# A minibinder against an actinomycete helix-turn-helix regulator

The starting design was a helical minibinder of 63 residues, set against a helix-turn-helix transcriptional regulator from Actinomycetes. Its first helix lay across the target's helices and neighboring strands, with further contacts from the flanking loops and its second helix. All structures and binding effects described here were computed, not measured.

Target sequence: MSTRPPLPMTQELFALLGERWNYAILREVFYGVERFGALQRSLGIAPNTLTARLAVLVDLELLERHRYREDKDWYDYRLTESAREIVPAWITLSQWAANHLRANPTTRRRLRHTGCGELTNPYLTCGHCGAALQGRDLEPVELALEDEGASGSTAAIEPRT

Starting binder: MEKFTKEFGKAIAEDIGDAYEYGDFSKKEVKKYIKELIKMVEPEDAEDLDKFARDRIPEVLNN

Backbone model:
């Protein structure tokens, strides 16, 4: 039996990603800007602000610090596996924003699907049948959870691991 | 502003040293950033962090 949490985790996620620098740092790290000094210069961010944001992102296990030269004490920041799981979703949001809120800028940053090797853009599919999803393809439903004797069809959607 | 652990502060001091060695930061910037970093840890950790930073970037931080 779940209780209703006082604050949805989705709201926490959007507050985190909506902070001026948190999303930008994750994006730069995804594109390979991984050293503290490189992040500072790429973003034009004050170093104490970068420090504070890195602390939050590391504490939330969205970034981790890695030694990348065994013969030197040189470290970079890398996306954790959990942060990598958000990448397709934020790319689709960014593409939507580029298309609808501002002109779609030319960028040298592209995406390659590691599975098939092709340059690509992600899009969403139905987790049950695999069909591509458009905005009109989803309707909300609310399942009855506590009714004794309810005759409605219920399907608990198991979260994917 | 929340205080960081001593261990995280040391990690950032290493990052600042790396940035200096890579040429991303000037000596003036390193001094400023280390001073700011030391304020971001608990007071009982400040001396240890300062010593760590001086050992990491001695050519800049040892006057």
């Amino acid at each position: 039996m779940s209780t209703r949490p006082p604050l949805p985790m989705t709201q926490e996620l959007f507050a985190l990603l909506g902070e001026r620098w948190n999303y930008a740092i994750l994006r730069e790290v995804f594109y390979g800007v991984e050293r503290f000094g490189a992040l500072q210069r790429s973003l034009g961010i004050a170093p104490n602000t970068l420090t504070a944001r890195l602390a939050v992102l590391v504490d939330l296990e969205l970034l981790e610090r890695h030694r990348y030269r065994e013969d030197k004490d040189w470290y970079d920041y890398r996306l954790t596996e959990s942060a990598r799981e958000i990448v397709p979703a934020w790319i689709t949001l960014s593409q939507w924003a580029a298309n609808h809120l501002r002109a779609n800028p030319t960028t040298r940053r592209r995406l390659r699907h590691t599975g098939c090797g092709e340059l690509t853009n992600p899009y969403l599919t139905c987790g049950h049948c695999g069909a591509a999803l458009q905005g009109r393809d989803l309707e909300p439903v609310e399942l009855a959870l506590e009714d004794e004797g309810a005759s409605g069809s219920t399907a608990a959607i198991e979260p994917r691991t | 502003m929340e205080k960081f652990t001593k261990e995280f502060g040391k990690a950032i001091a290493e990052d600042i040293g790396d940035a200096y060695e890579y040429g991303d930061f000037s000596k003036k910037e390193v001094k400023k950033y280390i001073k700011e970093l030391i304020k971001m840890v608990e007071p009982e950790d400040a001396e240890d962090l300062d010593k760590f930073a001086r050992d990491r970037i001695p050519e800049v931080l040892n006057n």

Each design made one swap in the baseline, the best binder up to that point.

## Helix 1 along the target's strands

Introducing E21→F into the binder left its predicted affinity about the same. The glutamate had hydrogen-bonded to target W74, whereas the phenylalanine found no lasting partner. That bond seemed dispensable, and the baseline stayed as it was.

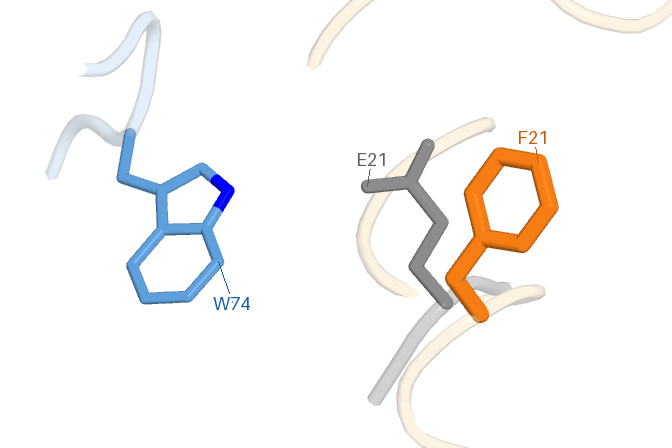
E21→F beside target W74, with the old side chain in gray, the new one in orange and target residues in blue. Each close-up shows one of several predicted models, with close polar atoms joined by dashes; the text counts only contacts that most of the models share.

Taken on its own, E14→K appeared to favor binding in the model. Binder E14 had formed a salt bridge with target R65, and the lysine paired with target D73 instead. Binder R56, in helix 3, also gained a salt bridge to D73 and a hydrogen bond to its backbone. Reversing the charge probably suited this acidic spot, and K14 was carried forward.

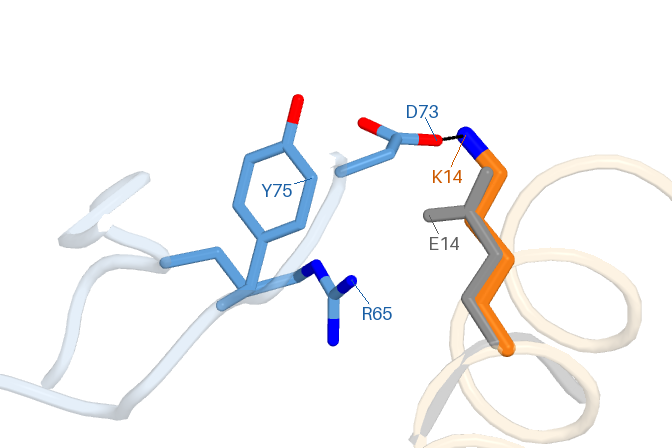
E14→K with target R65, D73 and Y75.

The swap D15→L was predicted to make the binder hold the target far worse. The aspartate had rested against target F36, salt-bridged to R65 and hydrogen-bonded to Y77. With leucine, the binder could not be placed reliably, plausibly because a hydrocarbon side chain cannot replace those polar links.

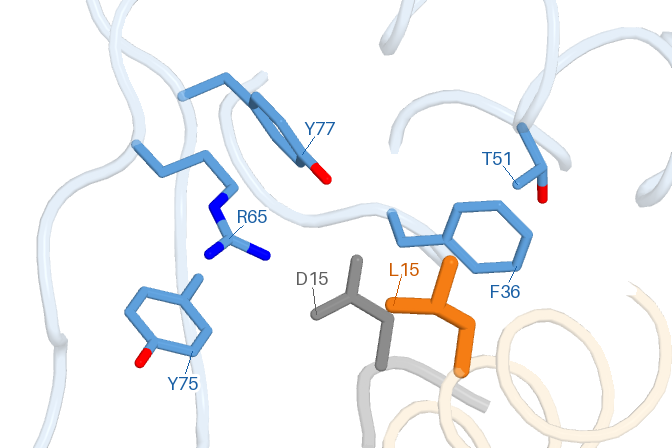
D15→L with target F36, T51, R65, Y75 and Y77.

## Packing around the ends of helix 1

With F25→S in place, computed binding fell steeply. From the loop after helix 1, the phenylalanine had covered target F36, G37 and Q40. The serine design had no well-defined binding mode, suggesting that this patch needed a broad nonpolar surface against it.

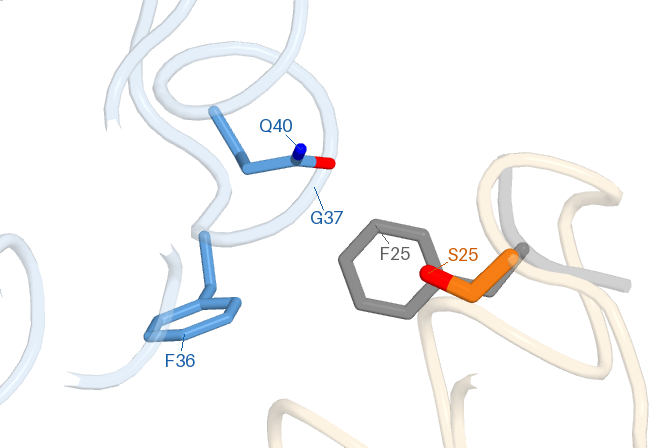
F25→S with target F36, G37 and Q40.

Introducing A11→Y lowered the binder's predicted affinity. Both alanine and tyrosine leaned on target R65, so the contacts did not explain the loss. Alanine stayed in the baseline.

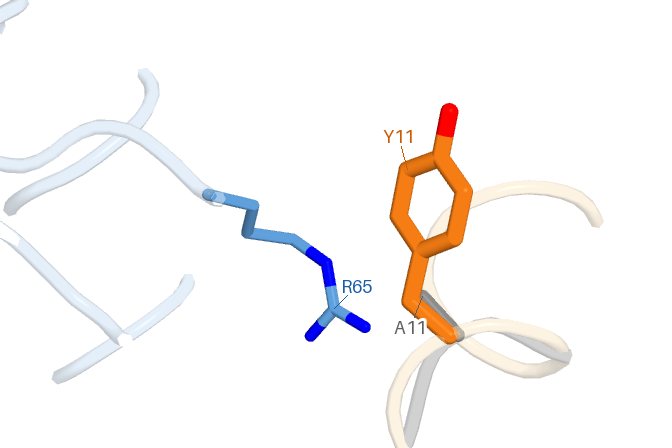
A11→Y beside target R65.

By itself, F8→V appeared to disfavor binding strongly in the prediction. The binder's ring had lain against target L54 and A55, and no dependable arrangement emerged with valine. A short, branched side chain probably could not reach that helical surface.

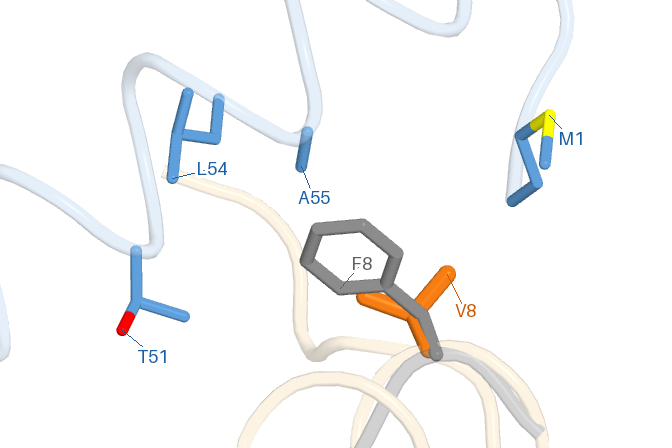
F8→V laid onto the earlier design's pose, with target M1, T51, L54 and A55.

## The middle of helix 1

The swap D18→Q made the modelled binder bind better. Aspartate had touched and hydrogen-bonded to target W74. Glutamine kept the packing but hydrogen-bonded to target Y68 and the backbone of Y75, while binder Y22 also gained a hydrogen bond to Y68. The longer amide, able both to donate and to accept, likely fitted these strands better. Q18 joined K14 in the baseline.

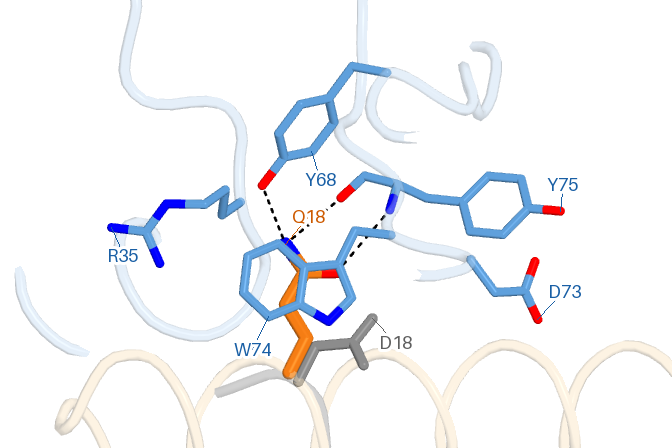
D18→Q with target R35, Y68, D73, W74 and Y75.

## The target's helical face

With F8→L in place, predicted binding fell. Leucine only grazed target T51 and A52, where phenylalanine had covered L54 and A55. Binder F4 and I12 picked up target N48, and binder D15 gained a hydrogen bond to target T51. However, F4 left T51, and binder A11 lost its hold on target R65. Together with the valine result, this suggested that hydrophobicity alone could not replace the ring.

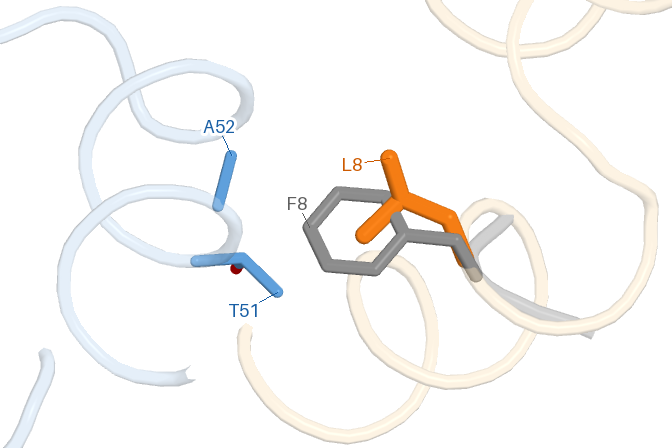
F8→L with target T51 and A52, the old binder laid onto the new pose.

Introducing M40→H into helix 2 kept the expected affinity roughly unchanged. Methionine had lain against target N48 and T51, while histidine merely brushed N48. That packing apparently contributed little, and the baseline retained M40.

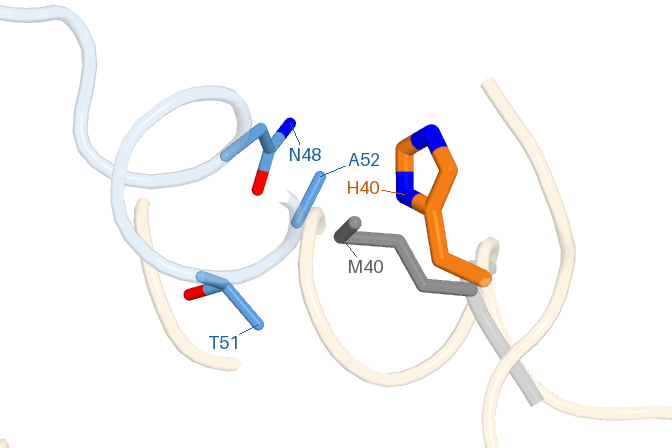
M40→H with target N48, T51 and A52.

## The end of helix 1 and the following loop

Taken alone, D24→P appeared to weaken modelled binding severely. Aspartate had salt-bridged to target R35 and touched G37. Proline contacted target G37 and R41, with a backbone hydrogen bond to R41, but the binder shifted. Its E21 came off target W74, and its Y22 lost target R35 and Y68. The missing charge, a stiffer loop or both may have been responsible.

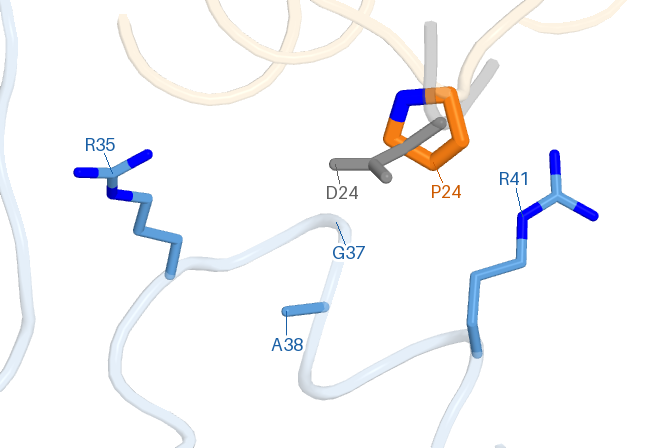
D24→P with target R35, G37, A38 and R41.

The swap E21→P made the binder far worse at binding, according to the calculation. In this baseline, E21 formed a salt bridge with target K72 and rested on W74; with proline, the binder found no convincing placement. Since phenylalanine had been tolerated earlier, distortion of the helix was a likelier cause than loss of the acid.

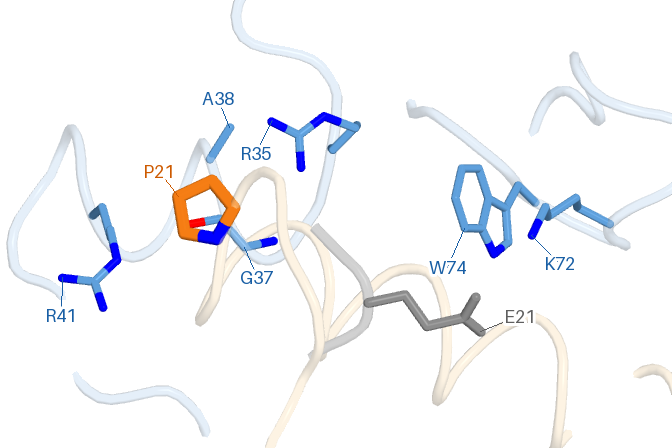
E21→P laid onto the earlier design's pose, with target R35, G37, A38, R41, K72 and W74.

## The N-terminal loop

With F4→V in place, predicted binding rose. Phenylalanine had pressed against target T51, whereas valine only skimmed T51 and A55. The gains lay nearby: binder E2 settled against target A52 and formed a salt bridge with R53, and binder F8 reached target V58. The smaller residue may have let its neighbors seat more closely. V4 was carried forward with K14 and Q18.

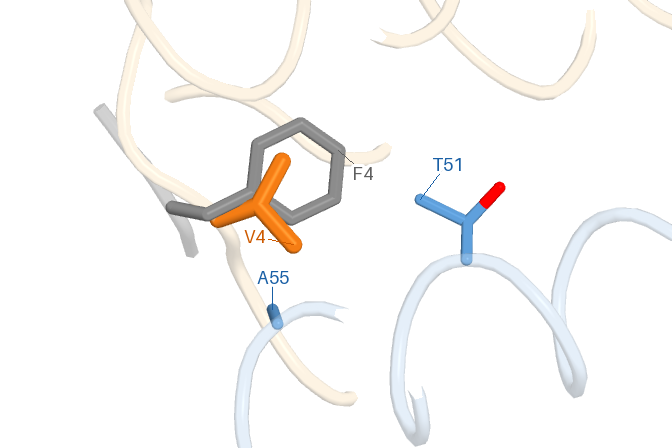
F4→V with target T51 and A55.

## Around target R35, F36 and G37

Introducing I16→P sharply lowered the computed affinity. Isoleucine had made only glancing contact with target F36, yet the proline design could not be positioned with confidence. Proline lacks the amide hydrogen that a helix relies on, so it probably disrupted helix 1.

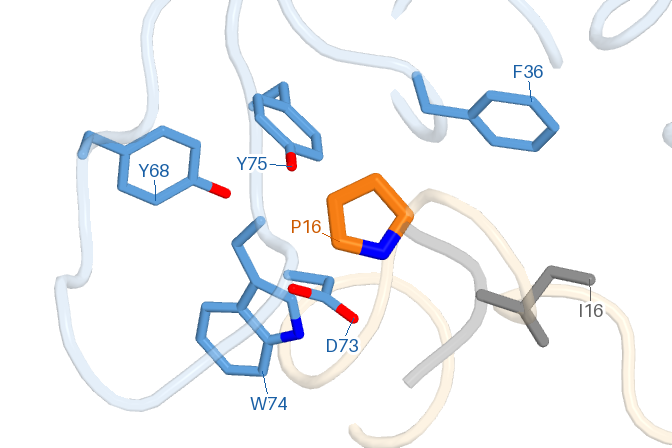
I16→P with target F36, Y68, D73, W74 and Y75.

On its own, Y22→E appeared neutral for predicted binding. Like tyrosine, glutamate lay against target R35 and W74 and hydrogen-bonded to Y68. It added a salt bridge to R35, but binder D24 lost its own bridge to that arginine, so the effects may have cancelled. The baseline kept Y22.

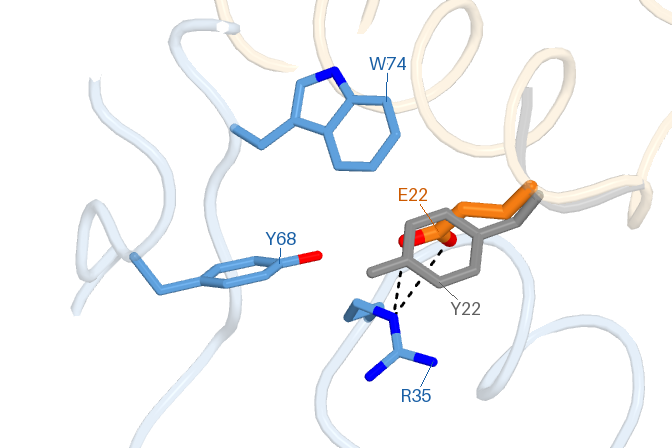
Y22→E with target R35, Y68 and W74.

The binder carrying A19→S was expected to bind much as before. Alanine had scarcely met target G37, whereas serine hydrogen-bonded to its backbone, and binder I16 closed onto target F36. The cost of stripping water from the hydroxyl perhaps offset these gains, and the swap was not kept.

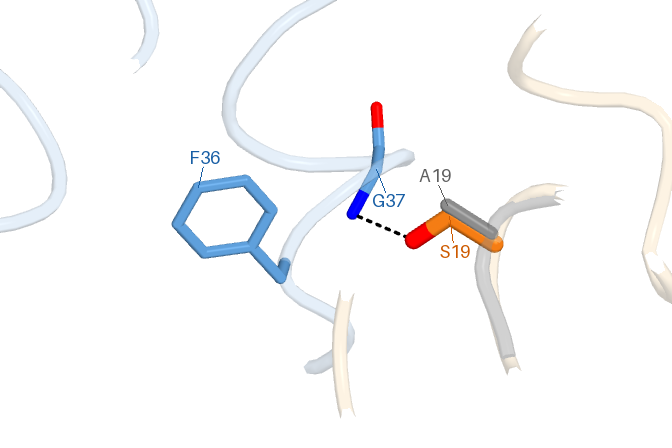
A19→S with target F36 and G37.

## Around target K72, D73 and W74

With R56→H in place, modelled binding stayed about level. Arginine had hydrogen-bonded to the backbones of target K72 and D73 and salt-bridged to D73. Histidine made no persistent contact, and binder A11 lost its backbone hydrogen bond to target R65. The contacts did not explain why this cost so little. R56 remained.

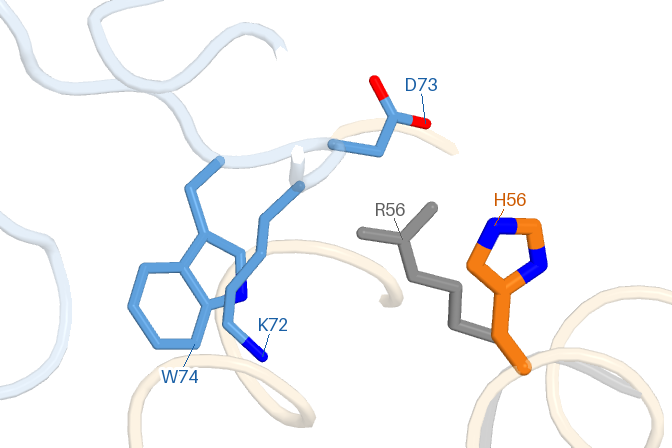
R56→H with target K72, D73 and W74.

Introducing E21→D roughly preserved the predicted affinity. The shorter acid still touched target W74 but gave up the salt bridge to K72, and binder R56 lost its hydrogen bonds to the backbones of target K72 and D73. These links seemed to matter little, and the baseline was unchanged.

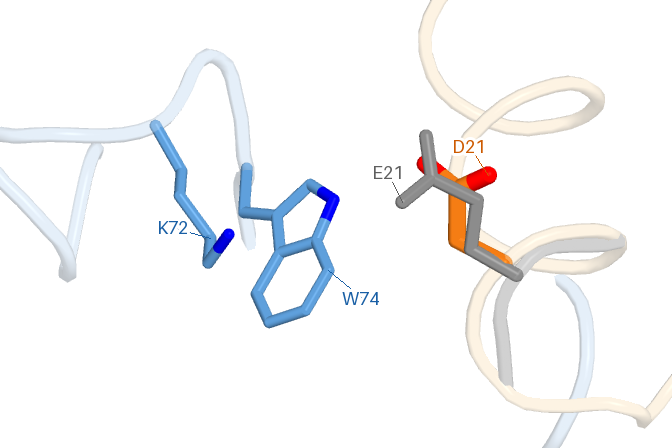
E21→D with target K72 and W74.

## The whole interface

The best design carried F4→V/E14→K/D18→Q. It was predicted to bind far better than the start, with a confidently modelled interface.

Final binder: MEKVTKEFGKAIAKDIGQAYEYGDFSKKEVKKYIKELIKMVEPEDAEDLDKFARDRIPEVLNN

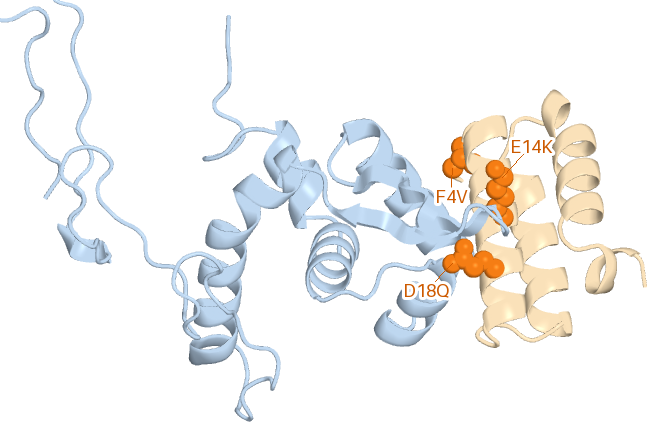
The final complex, with the target in pale blue, the binder in pale orange and the side chains that differ from the start as orange spheres.

For this target, the predictions favored an unbroken first helix with an aromatic anchor near each end: binder F8 against target L54, A55 and V58, and binder F25 against target F36, G37 and Q40. Between them, they favored aspartate at binder position 15 for target R65 and Y77, lysine at 14 for target D73, and glutamine at 18 for target Y68 and the Y75 backbone. Smaller side chains fared better than aromatic ones at binder positions 4 and 11.

Binder positions 19, 21, 22, 40 and 56 each tolerated some change without predicted benefit. The swaps to avoid, by these predictions, were those that shrank either aromatic anchor, made position 15 nonpolar, put a bulky ring at 11, or introduced proline into helix 1 or at position 24 just beyond it.